# Side-chain substitutions in a minibinder against an NlpE-like protein

The target was an NlpE-like protein: MSKLKIGSLLLFLFLGLNHGFSQTYKFKTTGLSVSVKEGKGKFGDWSELKPVSILVNLDTNKNRIVIYSEVIQLFEIIESLPVEESTTDLVYPFVCKDNNGEDCTLSFITRKKQDNRKQLYVKYEDRVFAYNIVNFE

The starting binder, our first template, was: MKSKKEEIKEYIESAERISVLLNELVKKYTADELAEAMEVFFEAAKEYGLEIIEIGLNALLASYNSGKTKEQFIEQFKEKDF

A model of the two together, with the target as the first chain:
């Protein structure tokens, strides 16, 4: 099946949906930086911040978080941990498994001392993806 | 057998490609519409490969640019070799 026919089929399925969307929290990323654990468990320097704009959807009713990139990142929420608040940060942490079954923690962070800017950290044992995010309505 | 560094590089490059398309799509569709479309494309990508996401996003952009209504597209699909 040609890519054009596949794209038309995908669009047909999308347009065939009749209802509004479930209540979710939507974010758009504005940047991405990554840190990788090297050698004996030390995380390396953060990569160059890349301006990336991708959609993030948090659906607490379906217990999932999705980061919509070509390398699909679907996260099943196993446990919503208690909100952590300090003088500098407000943190909403979620214990997750990704779509490959790997354990990770996703944390939505408001940096109270940095004009309440928002970030999303996706933390694995050996790597951390740090997104700058904004609300997307 | 890719190294972790190479996997991350590929991820960042993919995110950059999607960003180009999404930057245009946010001007044309609502957040709810894009989230729903991405759910459809994501489910298909689980079965048929990750390139489905870019194909779907390009189709969504083409649909907006065509000016066709939802009803016009559905009728065209029924009468064409899709």

Every structure and every verdict on binding here came from computation, not from experiment.

## 1. Ser14Arg and Glu36Pro

We began with two substitutions, Ser14Arg and Glu36Pro. The binder's Ser14 had hydrogen-bonded to the backbone of target Glu70 and Val71, while its Glu36 lay against target Phe14, Leu17 and Phe21.

Predicted affinity decreased, and the design could not be placed reliably. Arginine may have crowded a close backbone contact, or proline may have disrupted helix 2. We kept the template.

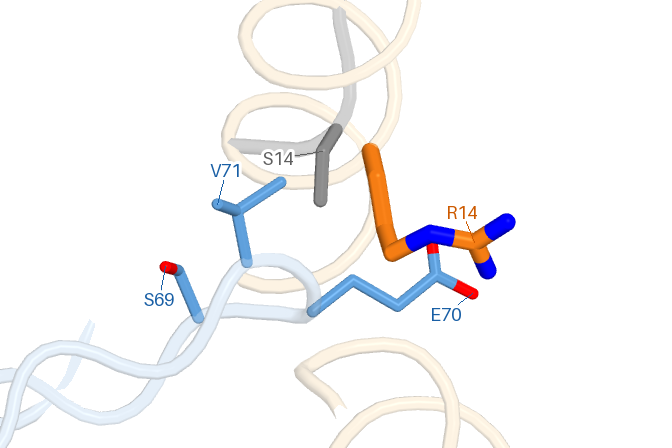
Ser14Arg beside target Ser69, Glu70 and Val71, with the old side chain gray, the new one orange and target residues blue. Dashes in these pictures mark polar contacts in a single prediction; a bond that most other predictions lack is treated as absent in the text.

## 2. Ser19Gly and Ile55Leu

Next came Ser19Gly with Ile55Leu. The serine had touched target Val52 and Ser53, hydrogen-bonding to the latter's backbone, and the isoleucine had met target Lys3 and Ile6.

Predicted affinity held about level, so the template stayed. The binder adopted a different pose, however: the glycine had no lasting contact, and the leucine reached target Lys28, Ile54, Leu55 and Phe136. This therefore said little about either position in the original arrangement.

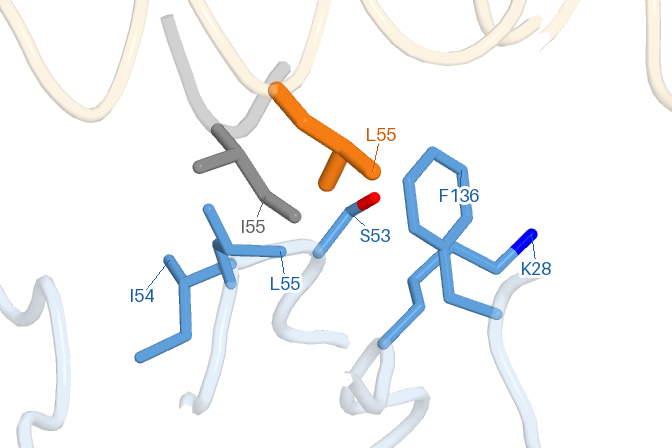
Ile55Leu with target Lys28, Ser53, Ile54, Leu55 and Phe136.

## 3. Ala15Tyr and Glu39Trp

Ala15Tyr and Glu39Trp introduced two aromatics. The alanine had rested on target Val52, and the glutamate had formed a salt bridge with target Arg64.

The pair decreased predicted affinity and left the pose uncertain. Tyrosine may have been too bulky, and tryptophan could not supply the negative charge, but we could not separate these effects.

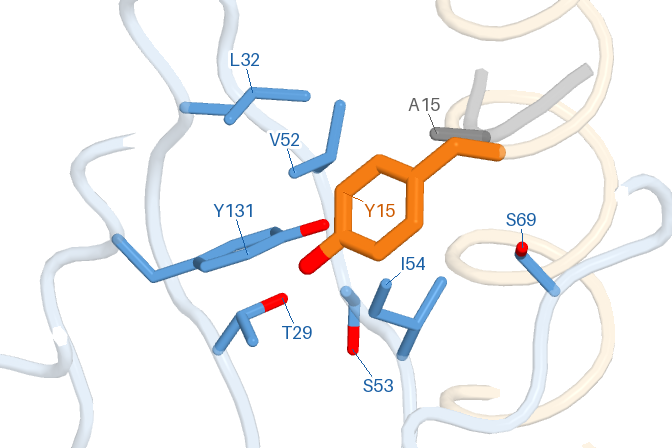
Ala15Tyr among target Leu32, Val52, Ile54, Ser69 and Tyr131.

## 4. Ser19Thr

Ser19Thr added just a methyl group to the helix 1 serine that touched target Val52 and bonded to the backbone of target Ser53.

Predicted affinity decreased, with no dependable pose. Threonine retains a hydroxyl, so its branch may have fitted poorly this close to the target's strand.

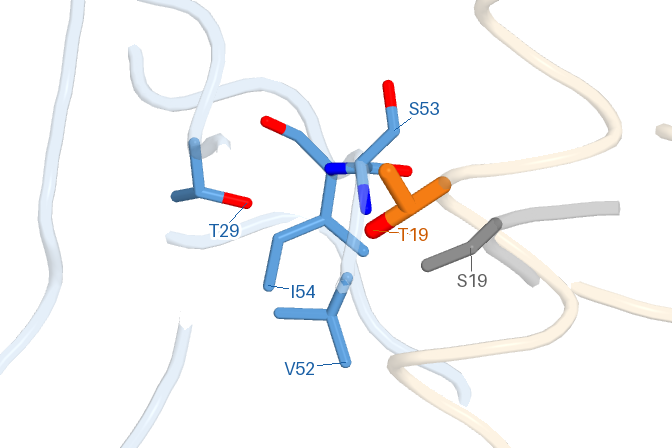
Ser19Thr next to target Val52, Ser53 and Ile54.

## 5. Phe82Ile

Phe82Ile altered the binder's last residue, which had made no persistent contact with the target.

There was little change in predicted affinity, and we retained the template. The isoleucine also stayed clear of the target, which probably explained the result, although binder Leu50 lost contact with target Glu70.

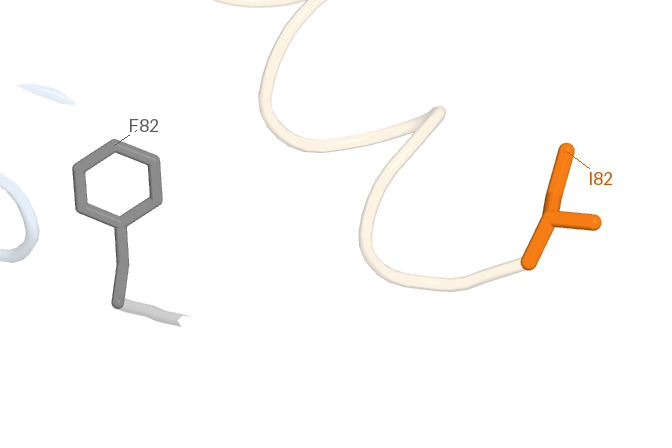
Phe82Ile, with no target residue near enough to show.

## 6. Ala15Phe and Met38Leu

This design combined Ala15Phe, opposite target Val52, with Met38Leu, where the methionine had leaned on target Tyr68.

Predicted affinity decreased, and no trustworthy pose emerged. Both designs with a ring at binder position 15 had now fared poorly, suggesting limited room. Each carried a second substitution, though, and here branched leucine might have fitted less well than flexible methionine.

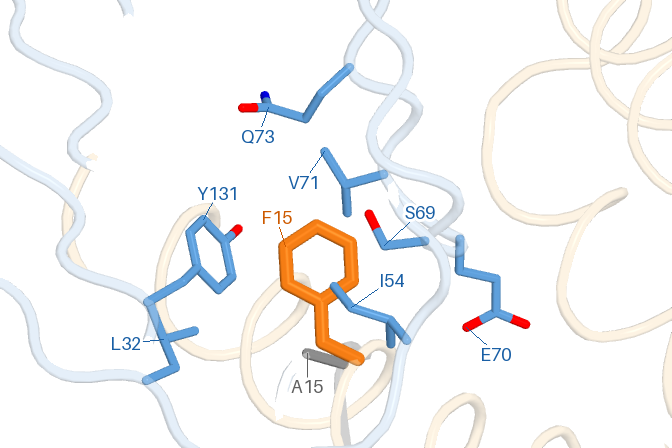
Ala15Phe among target Leu32, Ile54, Ser69, Val71 and Tyr131.

## 7. Ala31Gln

In helix 2, Ala31Gln replaced a small side chain that had nestled against target Phe136 and Glu137.

The result was a decrease in predicted affinity and a doubtful pose. A longer, polar side chain may have been hard to accommodate where a methyl group had allowed a close approach.

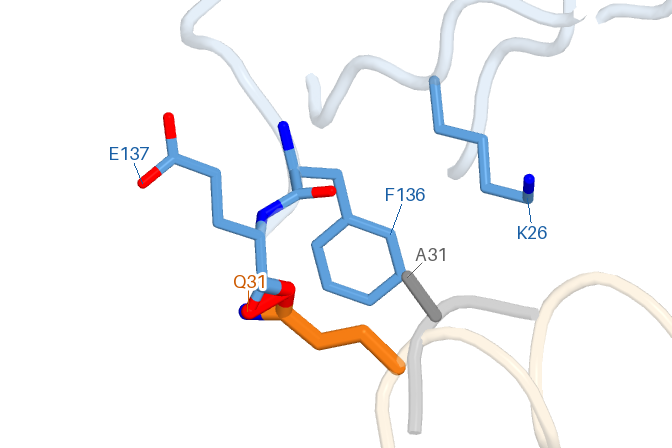
Ala31Gln beside target Lys26, Phe136 and Glu137.

## 8. Phe77Leu

Phe77Leu removed a helix 4 ring that had contacted Leu9 and Phe12 in the target's hydrophobic N-terminal stretch.

Predicted affinity was essentially unchanged, and the template stood. The leucine found no steady partner, and binder Leu34, Leu50 and Ser63 lost contacts with target Phe136, Glu70 and Leu11, respectively. The ring's packing apparently contributed little.

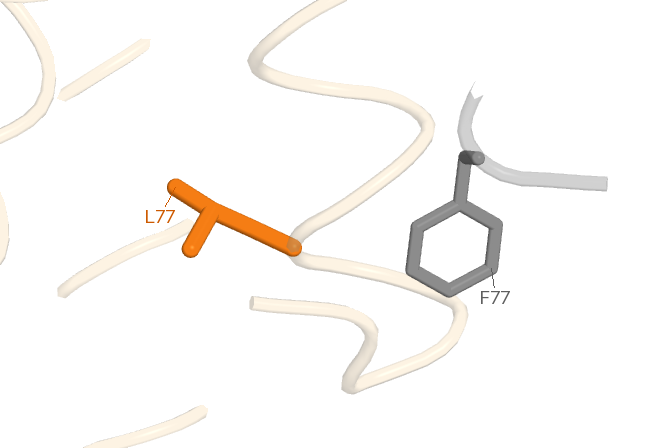
Phe77Leu, with no target residue within drawing range.

## 9. Ile18Tyr and Asp32Gln

We then came to Ile18Tyr and Asp32Gln. The isoleucine had lain against target Ile54, Ser69 and Glu70, and the aspartate had paired with target Lys26.

Predicted affinity stayed much the same, so neither was adopted. In a shifted pose, the tyrosine touched target Ser69 and Glu70, while the glutamine had no regular partner. Binder Tyr11 and Ser14 lost some contacts, but binder Leu22 reached target Ser53 and binder Glu39 gained a salt bridge to target Lys62. Gains may have offset losses.

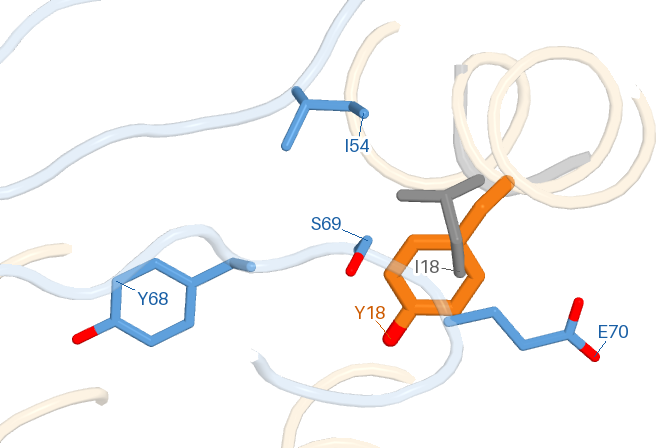
Ile18Tyr with target Ile54, Tyr68, Ser69 and Glu70.

## 10. Arg17Met

Arg17Met took the charge from a helix 1 residue that had formed a salt bridge with target Glu70.

Predicted affinity decreased, and the binder's placement became unreliable. A positive charge may have helped beside this acidic loop, but without a pose we could not establish that the bridge itself was responsible.

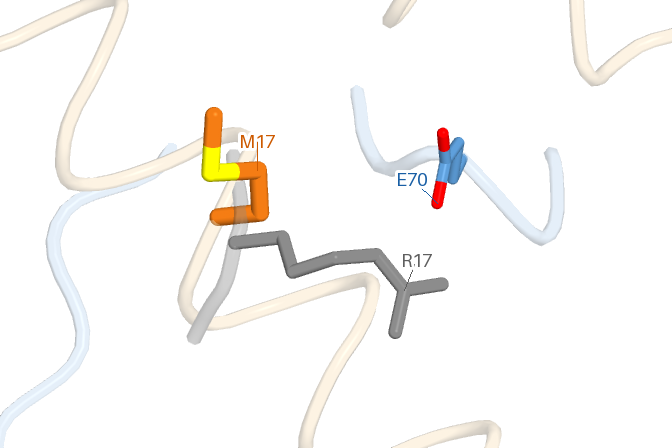
Arg17Met opposite target Glu70.

## 11. Val40Phe

Val40Phe enlarged a helix 2 side chain that had touched target Phe14.

Predicted affinity hardly moved, leaving the template in place. The new ring made no stable contact. Binder Glu36 and Ala37 also parted from target Phe14, as did binder Phe41 from target Leu10, again suggesting that the target's N-terminal stretch mattered little.

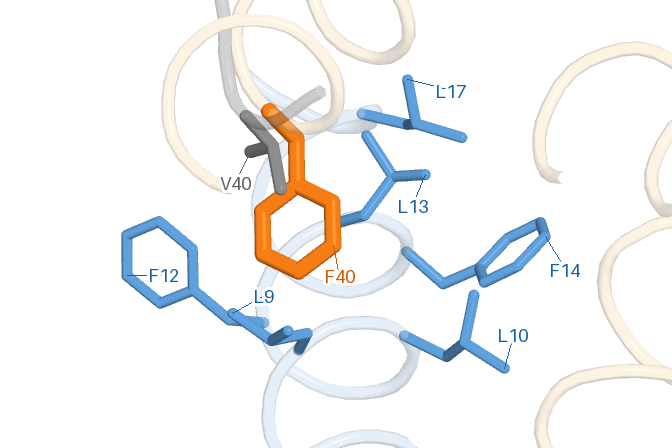
Val40Phe near target Leu10, Leu13, Phe14 and Leu17.

## 12. Tyr11Ser and Gly56Asn

Tyr11Ser arrived together with Gly56Asn. The tyrosine had sat among target Leu32, Val71, Gln73, Phe129 and Tyr131, hydrogen-bonding to the last. The glycine had only grazed target Leu10.

Here predicted affinity decreased, without a credible pose. Serine could not fill the space of that well-surrounded ring, which seemed the likelier cause, although asparagine might also have disturbed helix 3.

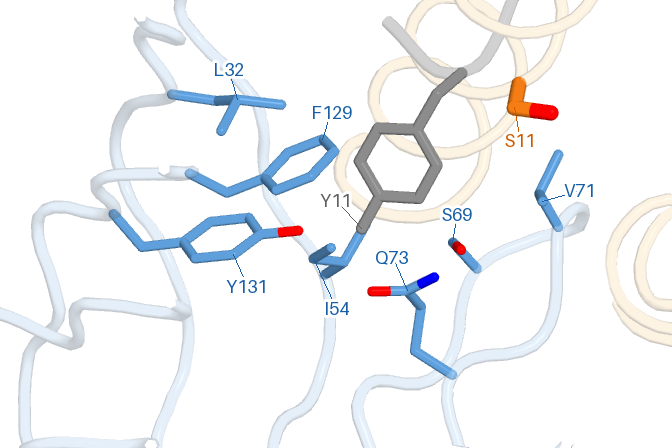
Tyr11Ser among target Leu32, Val71, Gln73, Phe129 and Tyr131.

## 13. Val40Ala

Val40Ala shortened the binder valine that had rested on target Phe14.

We saw no appreciable change in predicted affinity and kept the template. The alanine touched target Leu13, while binder Glu36 and Ala37 left target Phe14. Binder Tyr11 lost its packing with target Tyr131, and binder Lys46 approached the like-charged target Arg64. With both larger and smaller residues tolerated, binder position 40 seemed unimportant.

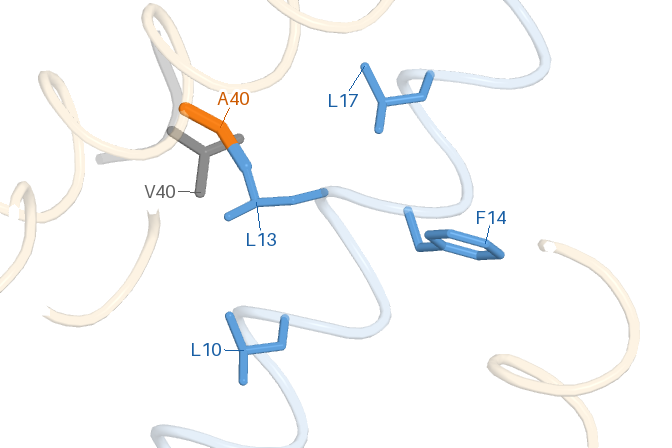
Val40Ala near target Leu10, Leu13, Phe14 and Leu17.

## 14. Ile8Phe

Ile8Phe changed a helix 1 residue that had fitted against target Val34 and Val36.

A decrease in predicted affinity followed, and the pose was unresolved. Both side chains are hydrophobic, so shape was the probable difficulty: a rigid ring may not have fitted where isoleucine did.

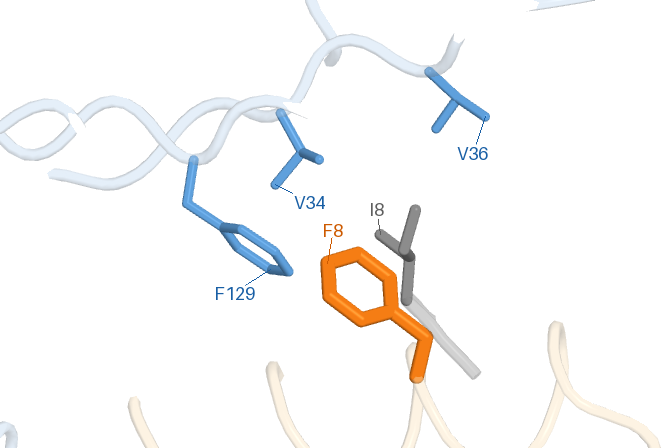
Ile8Phe beside target Val34, Val36 and Phe129.

## 15. Ala35Phe

Ala35Phe put a ring on helix 2, where the alanine had touched only target Lys26.

Predicted affinity increased greatly, and this design became the template. The phenylalanine kept target Lys26 and also reached target Leu55, Val56, Asn57, Tyr68 and Phe136. It probably filled a largely hydrophobic hollow that alanine had left empty. Elsewhere, binder Lys4 and Leu22 gained contacts with target Arg127 and Ser53, respectively, while binder Ile53 left target Ile72.

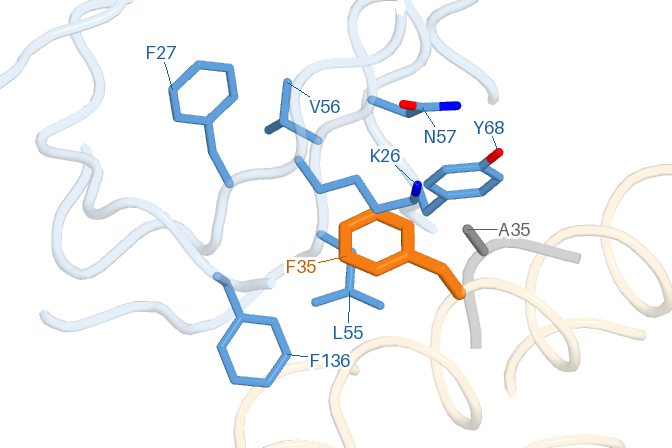
Ala35Phe among target Lys26, Leu55, Val56, Asn57, Tyr68 and Phe136.

## 16. Ser19Asn

On the template carrying Phe35, Ser19Asn replaced the serine that had touched target Val52 and Ser53 and bonded to the latter's backbone.

Predicted affinity decreased, and we kept serine. Yet the asparagine preserved the backbone bond and added a hydrogen bond to target Ser53, while binder Glu16 gained a salt bridge with target Lys50. Binder Ala15 did lose target Ile54, but the contacts did not clearly explain the result. Like threonine, asparagine may simply have been too large.

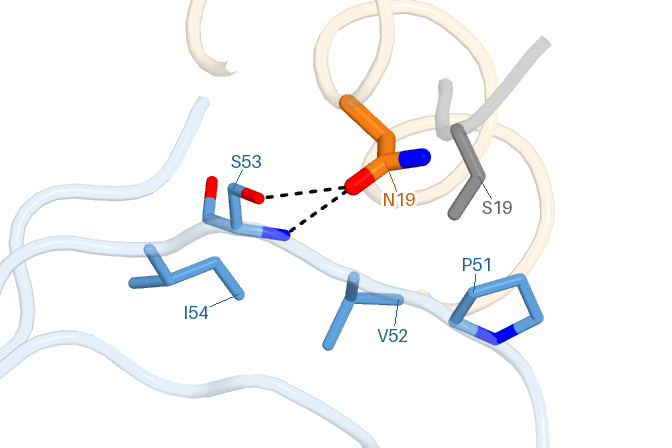
Ser19Asn alongside target Pro51, Val52, Ser53 and Ile54.

## 17. Ala15Leu and Ile53Leu

Ala15Leu was paired with Ile53Leu. In the template, the alanine had touched target Val52 and Ile54, while the isoleucine had merely brushed target Ser69 and Glu70.

Predicted affinity increased, and both substitutions entered the template. Binder Leu15 kept the alanine's partners and added target Ser69. Binder Leu53 settled against target Tyr68, Ser69 and Glu70, and binder Met38 gained target Leu55. Fuller packing probably helped, though neither leucine could be credited alone.

The gain came despite binder Glu51 approaching the like-charged target Glu70, which lost its contacts with binder Ile18 and Leu50 and its salt bridge with binder Arg17. That bridge was evidently dispensable here.

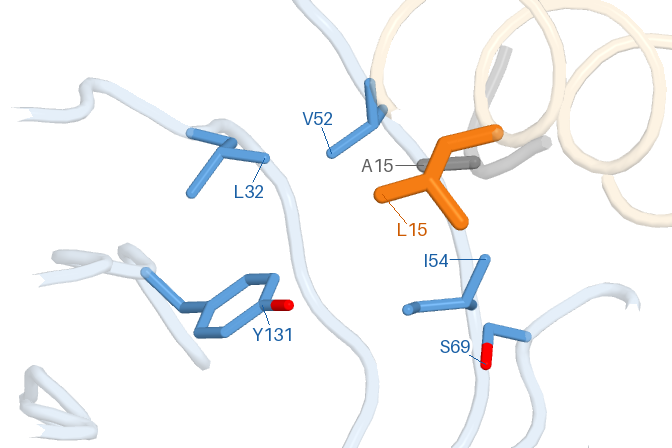
Ala15Leu among target Leu32, Val52, Ile54, Ser69 and Tyr131.

## 18. Ile52Leu

Ile52Leu changed a binder loop residue that had only skimmed target Glu70 and Ile72.

Predicted affinity remained about the same, as did our template. The leucine just grazed target Glu70, so the position was probably too peripheral to matter.

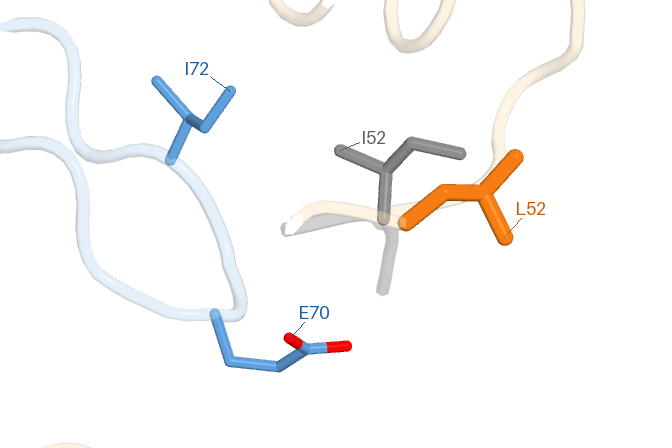
Ile52Leu near target Glu70 and Ile72.

## 19. Lys78Arg

Lys78Arg exchanged positive side chains in helix 4, where the lysine had lacked any consistent target contact.

The substitution left predicted affinity largely unaltered and was not retained. The arginine likewise found no partner, as one might expect away from the interface.

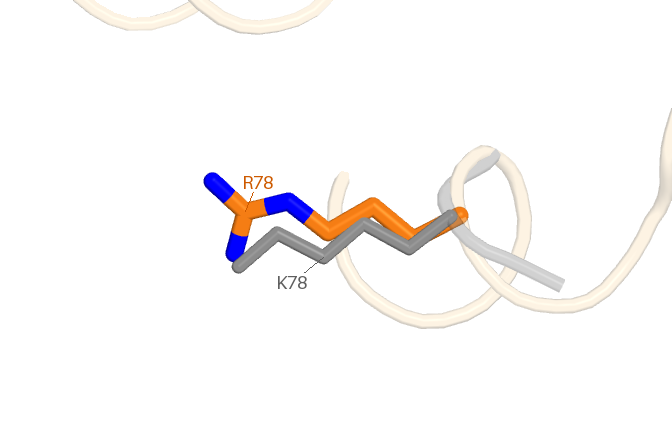
Lys78Arg, with no target residue close enough to appear.

## What the predictions favored

The best design was number 17, carrying Ala15Leu, Ala35Phe and Ile53Leu. Its interface was confidently modelled, and its predicted affinity was far above the starting binder's.

Its sequence was: MKSKKEEIKEYIESLERISVLLNELVKKYTADELFEAMEVFFEAAKEYGLEILEIGLNALLASYNSGKTKEQFIEQFKEKDF

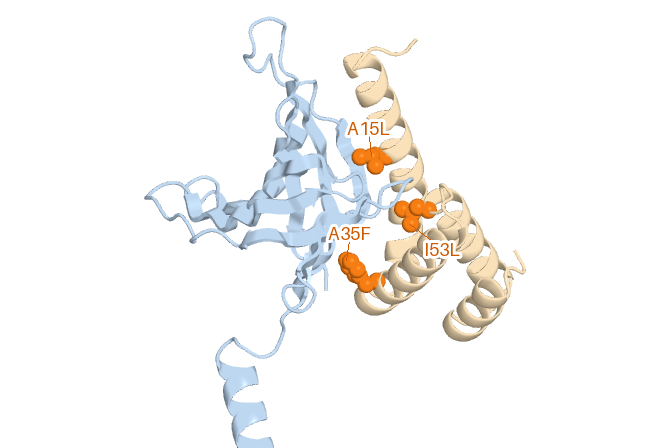
The final complex, with the target pale blue, the binder pale orange and side chains differing from the start as orange spheres.

Above all, the predictions favored phenylalanine at binder position 35, packed among target Lys26, Leu55, Val56, Asn57 and Phe136. They also favored leucines at binder positions 15 and 53, tested only together, against target Val52 and Ile54 and the region from target Tyr68 to Glu70.

Along the binder's helix 1, they supported keeping aliphatic Ile8 against target Val34, aromatic Tyr11 against target Leu32 and Phe129, and small Ser19 at the backbone of target Ser53. In helix 2, small Ala31 suited target Phe136. Salt bridges from binder Lys4, Asp32 and Glu39 to target Asp126, Lys26 and Arg64 persisted, though none was tested alone. Contacts with the target's N-terminal stretch were absent from the final interface, and substitutions at binder positions 40, 52, 77, 78 and 82 made little difference.

The predictions argued against extra bulk at binder positions 8, 19 and 31 and against methionine at 17. Less certainly, since these came in pairs, they discouraged rings at 15, removal of the ring at 11 and proline within helix 2. They favored filling available space with a hydrophobic side chain of matching shape while keeping residues small at the closest approaches.